# An antibody Fv against MJ0614, side chain by side chain

Our target was MJ0614, an uncharacterized protein from the archaeon Methanocaldococcus jannaschii. The site combined strands and loops, with hydrophobic side chains lying among charged ones.

The target sequence, possibly one domain of the protein: MVMFMVFRILGRMTKIEKEIKEEEAKYDLIIKNEAKIEPIVAEEDMEFKQGDIKPIRIKKIKIPPMSVLLICPYGRHRVGHVVAVGEEVPMPIDVEREVDMAMFACGFEGEVKKGDLIGMLLILAAEKRE

The starting antibody Fv: VH: QVQLQESGPGLVKPSETLSLTCTVSGFSISKYNSHWVRQAPGKGLEWLGVIYSGGATKYNTPFTSRLTISVDTSKNQFSLKLSSVTAADTAVYYCARQRSQSLDHWGQGTLVTVSS VL: EIVLTQSPDFQSVTPKEKVTITCRASQSVWRSLHWYQQKPDQSPKLLIKHAKTLHSGIPSRFSGSGSGTDFTLTINSLEAEDAATYYCQQGYFLPLTFGQGTKLEIK

In silico complex, binder last:
Amino acid sequence: MVMFMVFRILGRMTKIEKEIKEEEAKYDLIIKNEAKIEPIVAEEDMEFKQGDIKPIRIKKIKIPPMSVLLICPYGRHRVGHVVAVGEEVPMPIDVEREVDMAMFACGFEGEVKKGDLIGMLLILAAEKRE
Amino acid sequence: QVQLQESGPGLVKPSETLSLTCTVSGFSISKYNSHWVRQAPGKGLEWLGVIYSGGATKYNTPFTSRLTISVDTSKNQFSLKLSSVTAADTAVYYCARQRSQSLDHWGQGTLVTVSS
Amino acid sequence: EIVLTQSPDFQSVTPKEKVTITCRASQSVWRSLHWYQQKPDQSPKLLIKHAKTLHSGIPSRFSGSGSGTDFTLTINSLEAEDAATYYCQQGYFLPLTFGQGTKLEIK
Repeated sequence: MVMFMVFRILGRMTKIEKEIKEEEAKYDLIIKNEAKIEPIVAEEDMEFKQGDIKPIRIKKIKIPPMSVLLICPYGRHRVGHVVAVGEEVPMPIDVEREVDMAMFACGFEGEVKKGDLIGMLLILAAEKRE
Repeated sequence: QVQLQESGPGLVKPSETLSLTCTVSGFSISKYNSHWVRQAPGKGLEWLGVIYSGGATKYNTPFTSRLTISVDTSKNQFSLKLSSVTAADTAVYYCARQRSQSLDHWGQGTLVTVSS
Repeated sequence: EIVLTQSPDFQSVTPKEKVTITCRASQSVWRSLHWYQQKPDQSPKLLIKHAKTLHSGIPSRFSGSGSGTDFTLTINSLEAEDAATYYCQQGYFLPLTFGQGTKLEIK
């Protein structure tokens, strides 16, 4: 299950870089003046032991095309932190994405309940420099 | 130079399948997202769907049961099939290329009339 | 889905005058708002991308502004060849949607 983490920034995936390195190896991004913060909300109950890092379903968050995603470091849950968000089928950065899973790292034994706020997602508008 | 051109029958009978092909040149269709947009006579623009460079498709909600968009990368073409057409499907059909989230190049359009 | 409402629907304008067309989105689309020109019997032509960026080959009398929900296309000195229908389009979320169009006529 841990292997379902979804890559957020294009160019970190070696296979993609390898396929496009000859013509399109690097992407320069222009960070736009638009951003939003979305709550990351658990969609199921889950028990955690200290040190667990495992996926938990979250309320779906729609991601506009050409967005850079960051997990906000300001913690919102007593049990742990979201370290990544993802989706079942990876999509390229230039299309709409929809994240429905979070990788949650547990700092203290406890339970996450459906409806709990477990993190915040910062969504930054970007554009490829052409 | 970037060009897109629609081709296909201009007249289709009700209940049959409308089939169009967009032939592109000046770029590889496998590296861009490709769209179909239509415009009923005297009306505005209506987005139908997209096929992404990786082959995945998304369709506008009213068309999800009737619309198929496909690609033939060896011919640098992508196609539209719209089943069970009615007179409401009479429109000019455009193919368009997406670049930087906008539709930067459009075909000239082809009128498809649905009539007995 | 995101509805785009243009204003006005129609405008008759004297050459050399300044023309303003607005587009209002039903929710924020950031700057993912694009403008197209469509002359009679022609396909749409991209004018402005990402709210403000002039597309290659478009005359500098065209400009765009706005972000979020309120956007404006401006033609600073109308030319006769600018008689056309103008559409805004959002690329923020699918389905892509267009405004209903603004028809400009010269006179």

Every structure and every change in binding here came from a computational prediction, and none was observed in an experiment. Residues are numbered sequentially along each chain, without an antibody numbering scheme.

At the start, the light chain covered the target's strands around Glu34, Lys62 and Leu124, while the heavy chain met the loops around Pro65 and Asp94. Each round mutated the parent sequence, meaning the best design up to that point.

## The second CDR loops and their neighbours

Round 1, light-chain p.His50Tyr, came out behind in the prediction. The histidine, in CDR-L2, had only grazed target Glu127, yet with tyrosine the complex could not be placed reliably. So marginal a contact did not explain the loss.

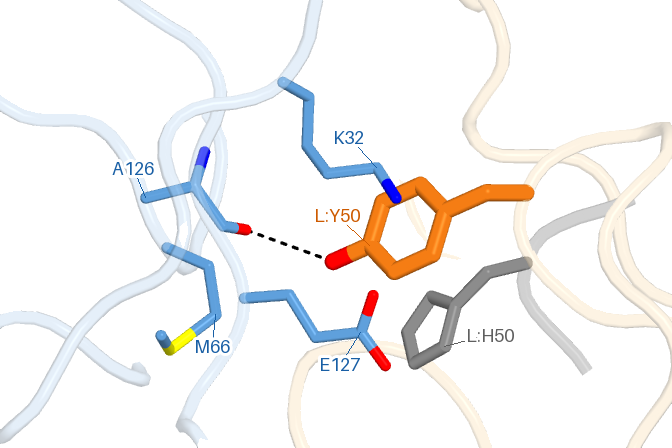
Light-chain p.His50Tyr is shown with the old side chain in gray, the new one in orange, and target Lys32, Met66, Ala126 and Glu127 in blue. These views use one predicted model apiece and draw its polar contacts as dashes; the text counts only contacts that most of the models share.

In round 2, heavy-chain p.Ala56Trp/p.Gln98Arg was predicted to destabilize the complex. Where alanine in CDR-H2 had just reached target Met91, tryptophan lay against Lys18, Ile20, Met91 and Pro92. In CDR-H3, arginine replaced a faint contact with target Asp94 by a salt bridge to Glu96. But the binder shifted, and heavy-chain Tyr52 and Gln101 left target Met91 and Met66, respectively. The new contacts may have cost more than they supplied.

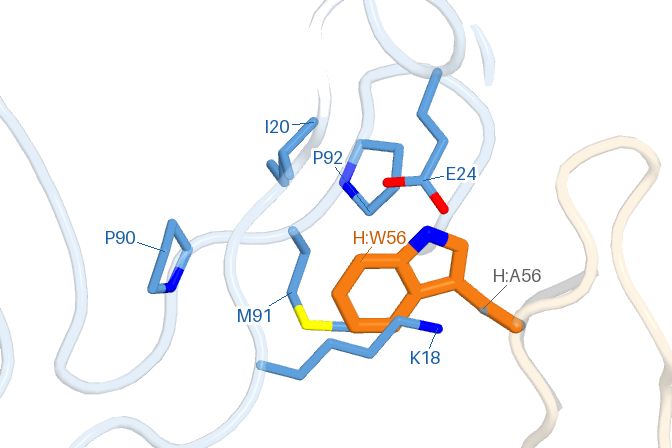
Heavy-chain p.Ala56Trp is shown near target Lys18, Ile20, Met91 and Pro92, with the old binder laid onto the new pose.

Round 3 combined heavy-chain p.Tyr52Met/light-chain p.Trp30Glu and fell far behind in the prediction. The tyrosine had rested on target Met91 and Val95. The tryptophan, in CDR-L1, had spread across target Glu34, Ala35, Lys36, Pro64, Ile123, Leu124 and Ala125. No dependable pose remained. Glutamate was presumably a poor substitute for a broad ring on this largely nonpolar patch, although either mutation could have contributed.

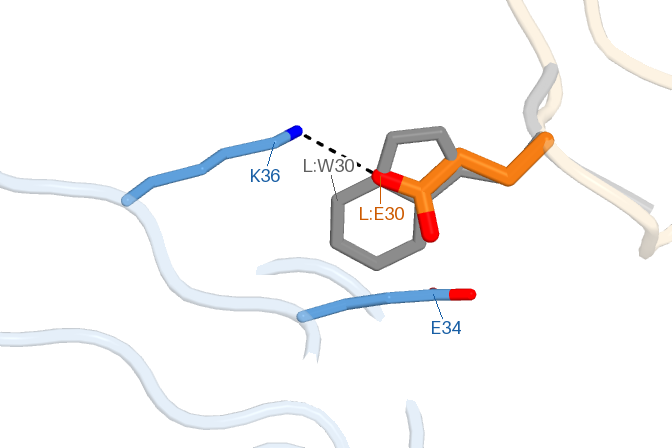
Light-chain p.Trp30Glu appears with target Glu34 and Lys36, the old binder superimposed on the new pose.

With light-chain p.His50Arg/p.Leu94Lys, round 4 left predicted stability about the same. Arginine traded the glancing contact with target Glu127 for a salt bridge to Glu34. Lysine, in CDR-L3, leaned on target Glu96 but lacked the leucine's backbone hydrogen bond to it. The pose moved, and gains apparently offset losses, so the parent sequence stayed.

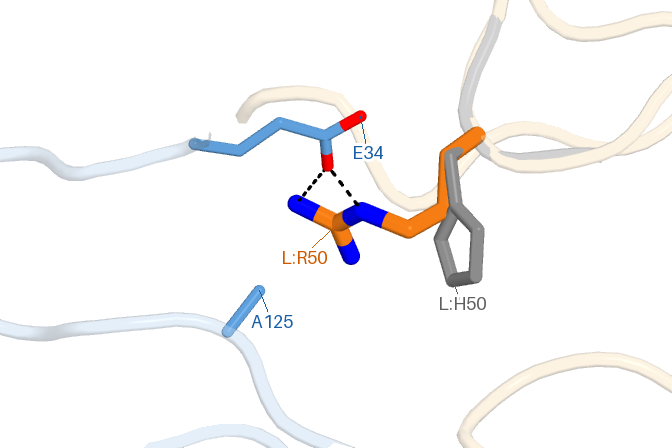
Light-chain p.His50Arg is drawn beside target Glu34 and Ala125, with the old binder overlaid on the new pose.

## The third CDR loops

Round 5, heavy-chain p.Gln101Phe/light-chain p.Phe93Lys, was predicted to destabilize the complex severely. The glutamine had touched target Pro65 and Met66 and hydrogen-bonded to the Asp94 backbone. The light-chain phenylalanine had covered target Lys62, Ile63, Pro64 and Glu96. The variant had no convincing pose. Phenylalanine could not supply glutamine's hydrogen bond, and the new lysine may have been repelled by target Lys62.

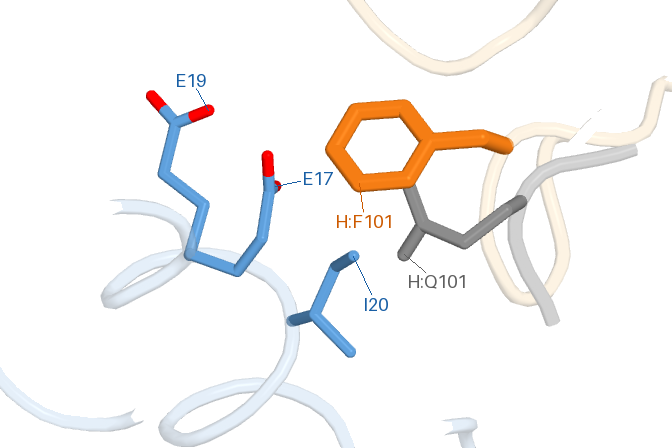
Heavy-chain p.Gln101Phe is shown with target Glu17, Glu19 and Ile20, the old binder laid onto the new pose.

In round 6, heavy-chain p.Arg99Lys/light-chain p.Gly91Ser came out level in the prediction and was not kept. The arginine's salt bridge to target Glu130 disappeared, but light-chain Lys49 picked up that partner, perhaps compensating. Serine, like glycine before it, merely brushed target Pro65.

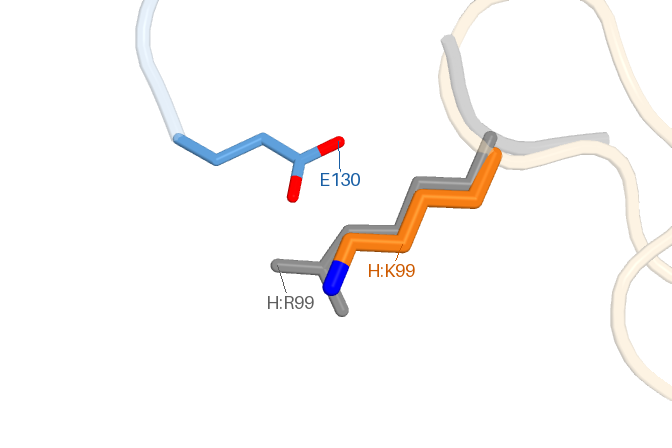
Heavy-chain p.Arg99Lys is drawn with target Glu130.

## Around the target's acidic loop

Round 7 brought heavy-chain p.Asn33His/p.Gln98Arg, which came out far ahead in the prediction and became the parent sequence. In CDR-H1, histidine kept the asparagine's hydrogen bond to target Asp94 and added packing against Asp94 and Val95. Arginine, where glutamine had scarcely reached the target, bonded to the Asp94 backbone and formed a salt bridge with Glu96. That glutamate also gained a hydrogen bond from heavy-chain Tyr52, while giving up contacts with light-chain Phe93 and the Leu94 backbone.

A polar ring plausibly suited a spot where a carboxylate adjoined a valine. The same arginine had accompanied a predicted loss in round 2, which pointed toward histidine, but neither mutation was made alone.

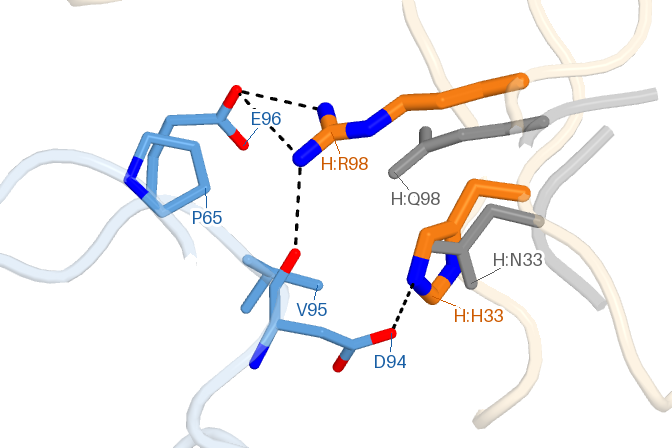
Heavy-chain p.Asn33His/p.Gln98Arg is shown with target Pro65, Asp94, Val95 and Glu96.

Round 8, heavy-chain p.Arg98Tyr, made little predicted difference. Tyrosine kept the bond to the target's Asp94 backbone but lost the salt bridge, while light-chain Phe93 and Leu94 regained their earlier contacts with Glu96. A positive charge therefore seemed dispensable here, though arginine stayed in the parent sequence.

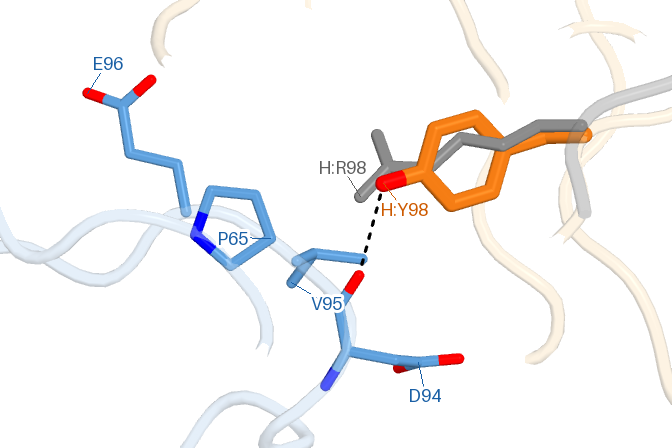
Heavy-chain p.Arg98Tyr appears beside target Pro65, Asp94, Val95 and Glu96.

For round 9, heavy-chain p.His33Lys/p.Gln101Phe, the prediction was a large destabilization. Histidine had engaged target Asp94 and Val95, and glutamine had rested on Pro65; their replacements yielded no reliable pose. Lysine might have seemed a natural partner for aspartate, but it lacked the ring, and phenylalanine may have fitted poorly as well.

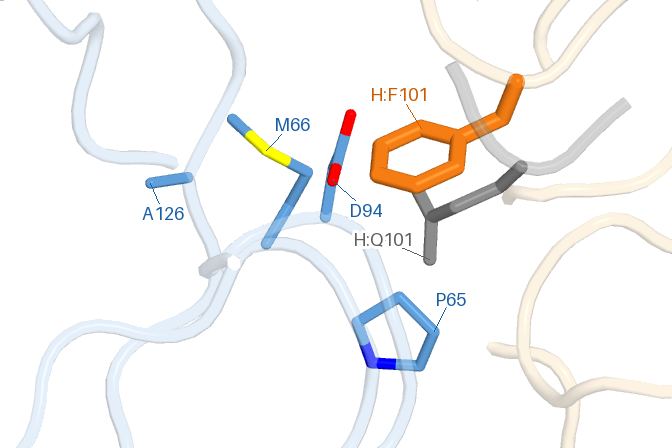
Heavy-chain p.Gln101Phe is drawn with target Pro65, Met66, Asp94 and Ala126.

Round 10 paired heavy-chain p.Gln101Tyr/light-chain p.Gly91Tyr, and the prediction put it far behind. Both original residues had bordered target Pro65, the glycine only lightly. Two bulky rings may have crowded that space, although the resulting pose was too uncertain to tell.

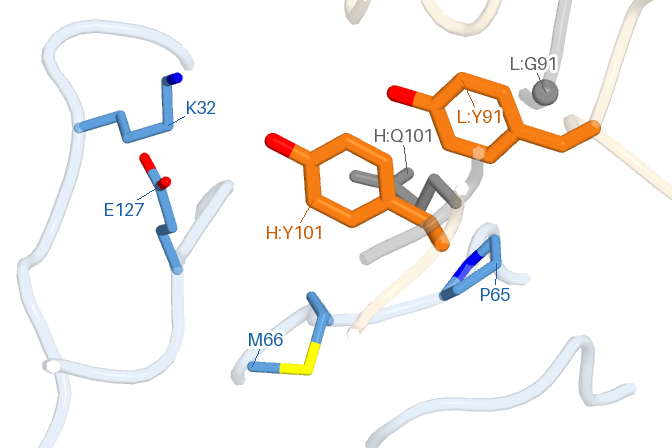
Heavy-chain p.Gln101Tyr/light-chain p.Gly91Tyr is shown with target Lys32, Pro65, Met66 and Glu127.

In round 11, heavy-chain p.His33Met was predicted to destabilize the complex greatly. With the histidine's contacts to target Asp94 and Val95 removed, no trustworthy pose emerged. This time a single mutation was responsible. Methionine offered hydrophobic bulk but no side-chain hydrogen-bond donor, suggesting that histidine's value lay in bonding and packing together.

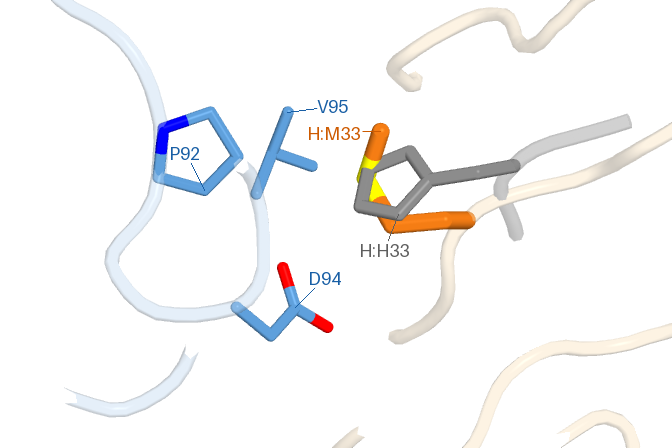
Heavy-chain p.His33Met appears with target Pro92, Asp94 and Val95.

## The strand patch and the flanks

Round 12, heavy-chain p.Arg98Leu/light-chain p.Trp30Leu, landed far behind in the prediction. The heavy-chain leucine kept neither of the arginine's links to target Asp94 and Glu96. The light-chain leucine reached only Lys36 of the broad target patch that tryptophan had covered, and the binder shifted. Since the arginine had been replaceable in round 8, the missing tryptophan was the likelier cause.

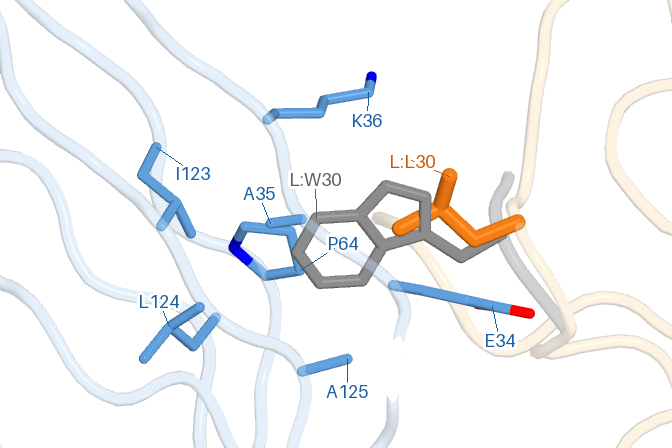
Light-chain p.Trp30Leu is shown with target Glu34, Ala35, Lys36, Pro64 and Ile123 through Ala125.

In round 13, heavy-chain p.Gly54Phe/light-chain p.Thr53Lys was predicted to stabilize the complex, and both mutations were carried forward. Neither old residue had made a lasting target contact. Phenylalanine, in CDR-H2, now lay on target Met91, Pro92 and Val95, a nonpolar surface well suited to a ring. Lysine, in CDR-L2, formed a salt bridge with target Glu127 but also approached the like-charged Lys32.

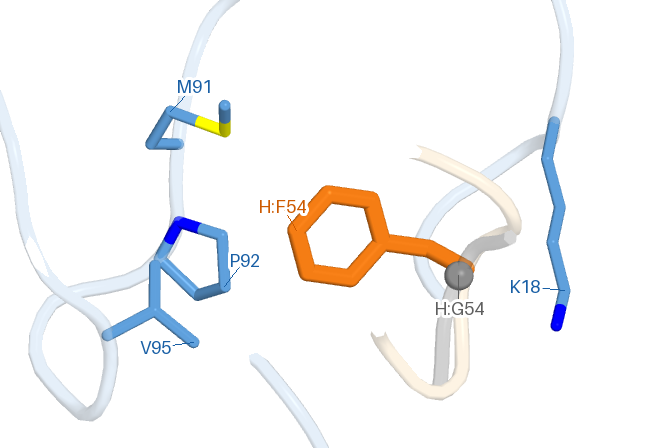
Heavy-chain p.Gly54Phe is drawn with target Lys18, Met91, Pro92 and Val95.

Round 14, heavy-chain p.Arg98Lys/light-chain p.Lys53Asn, roughly tied with the parent sequence in the prediction and was not adopted. Neither new residue held a steady contact, so the salt bridges to target Glu96 and Glu127 vanished, while light-chain Phe93 and Leu94 again recovered contacts with Glu96. This hinted that phenylalanine had supplied much of the previous gain.

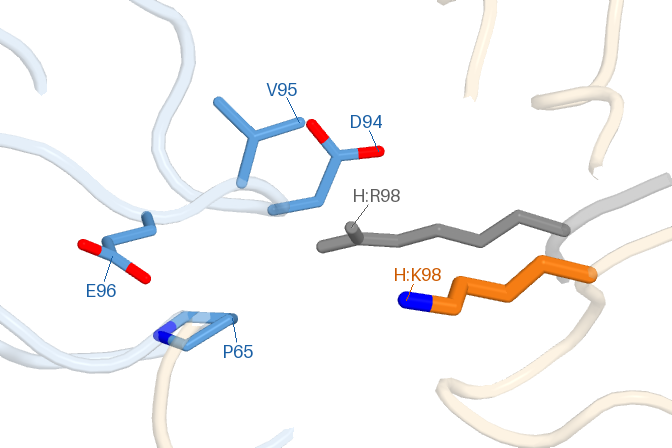
Heavy-chain p.Arg98Lys appears with target Pro65, Asp94, Val95 and Glu96.

In round 15, light-chain p.Arg31Ser came out slightly ahead in the prediction and entered the parent sequence. This CDR-L1 position kept its backbone hydrogen bond to target Glu34 and exchanged a salt bridge for a hydrogen bond to the same residue. Perhaps a short hydroxyl side chain cost less to hold in place than a long, flexible arginine.

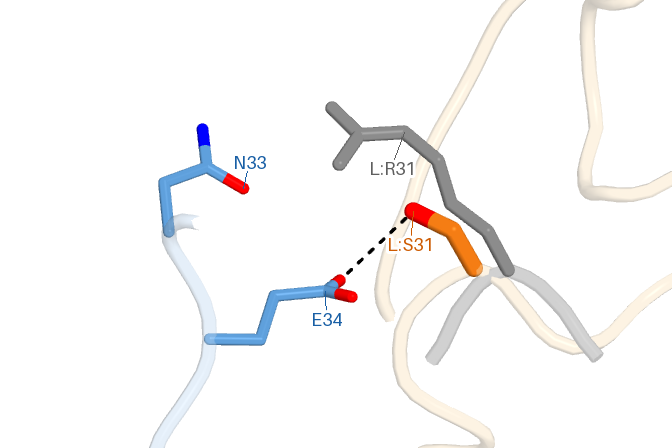
Light-chain p.Arg31Ser is shown beside target Asn33 and Glu34.

Round 16, light-chain p.Trp30Ser/p.Leu94His, was predicted to destabilize the complex sharply. Serine offered a hydrogen bond to target Glu34 in place of all the tryptophan's packing. Histidine kept the leucine's backbone bond to target Lys62 but lay against Glu98 instead of Glu96. The pose moved, and heavy-chain Gln101 lost target Met66 and Asp94. As in rounds 3 and 12, the lost tryptophan was a likely cause, though it was never changed alone.

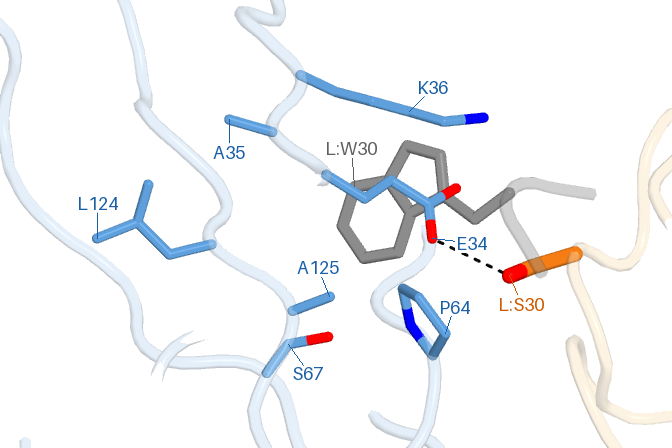
Light-chain p.Trp30Ser is drawn with target Glu34, Lys36, Pro64 and Leu124, the old binder overlaid on the new pose.

## The interface as a whole

The best design came from round 15 and stood far ahead of the start in the prediction. It carried heavy-chain p.Asn33His/p.Gly54Phe/p.Gln98Arg and light-chain p.Arg31Ser/p.Thr53Lys, and its interface was modelled with confidence.

Its sequence: VH: QVQLQESGPGLVKPSETLSLTCTVSGFSISKYHSHWVRQAPGKGLEWLGVIYSFGATKYNTPFTSRLTISVDTSKNQFSLKLSSVTAADTAVYYCARRRSQSLDHWGQGTLVTVSS VL: EIVLTQSPDFQSVTPKEKVTITCRASQSVWSSLHWYQQKPDQSPKLLIKHAKKLHSGIPSRFSGSGSGTDFTLTINSLEAEDAATYYCQQGYFLPLTFGQGTKLEIK

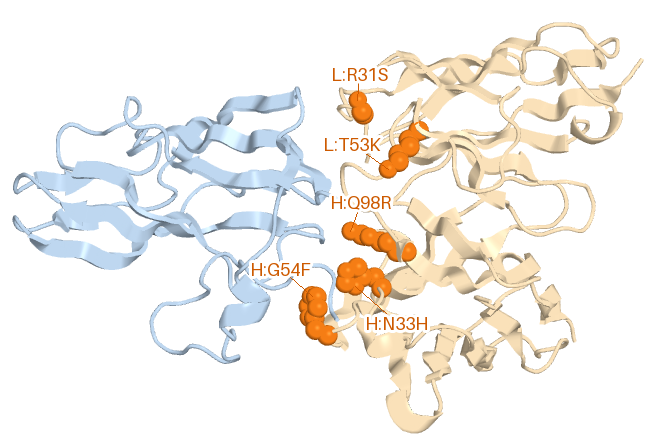
The whole final complex is shown with the target in pale blue, the binder in pale orange, and the side chains that differ from the start as orange spheres.

So what did this target want? On the heavy chain, the predictions favored histidine at position 33, bonding to target Asp94 while packing against Val95, and aromatic rings at 52 and 54 over the target's Met91 patch. Glutamine suited position 101, beside target Pro65 and Met66. Position 98 accepted arginine or tyrosine, both able to reach the target's backbone, and tolerated lysine in a paired mutation.

On the light chain, they favored a broad tryptophan at position 30 across the strand patch and, slightly, serine at 31 beside target Glu34. Light-chain Tyr92, never varied, joined Phe93 against target Pro64, with light-chain Leu94 alongside.

The predictions argued against methionine at heavy-chain 33 and tyrosine at light-chain 50. Paired mutations also warned against shrinking light-chain Trp30, removing the rings of heavy-chain Tyr52 or light-chain Phe93, and putting an aromatic residue at heavy-chain 101. Overall, they favored well-placed rings and hydrogen bonds, while individual salt bridges were often replaceable.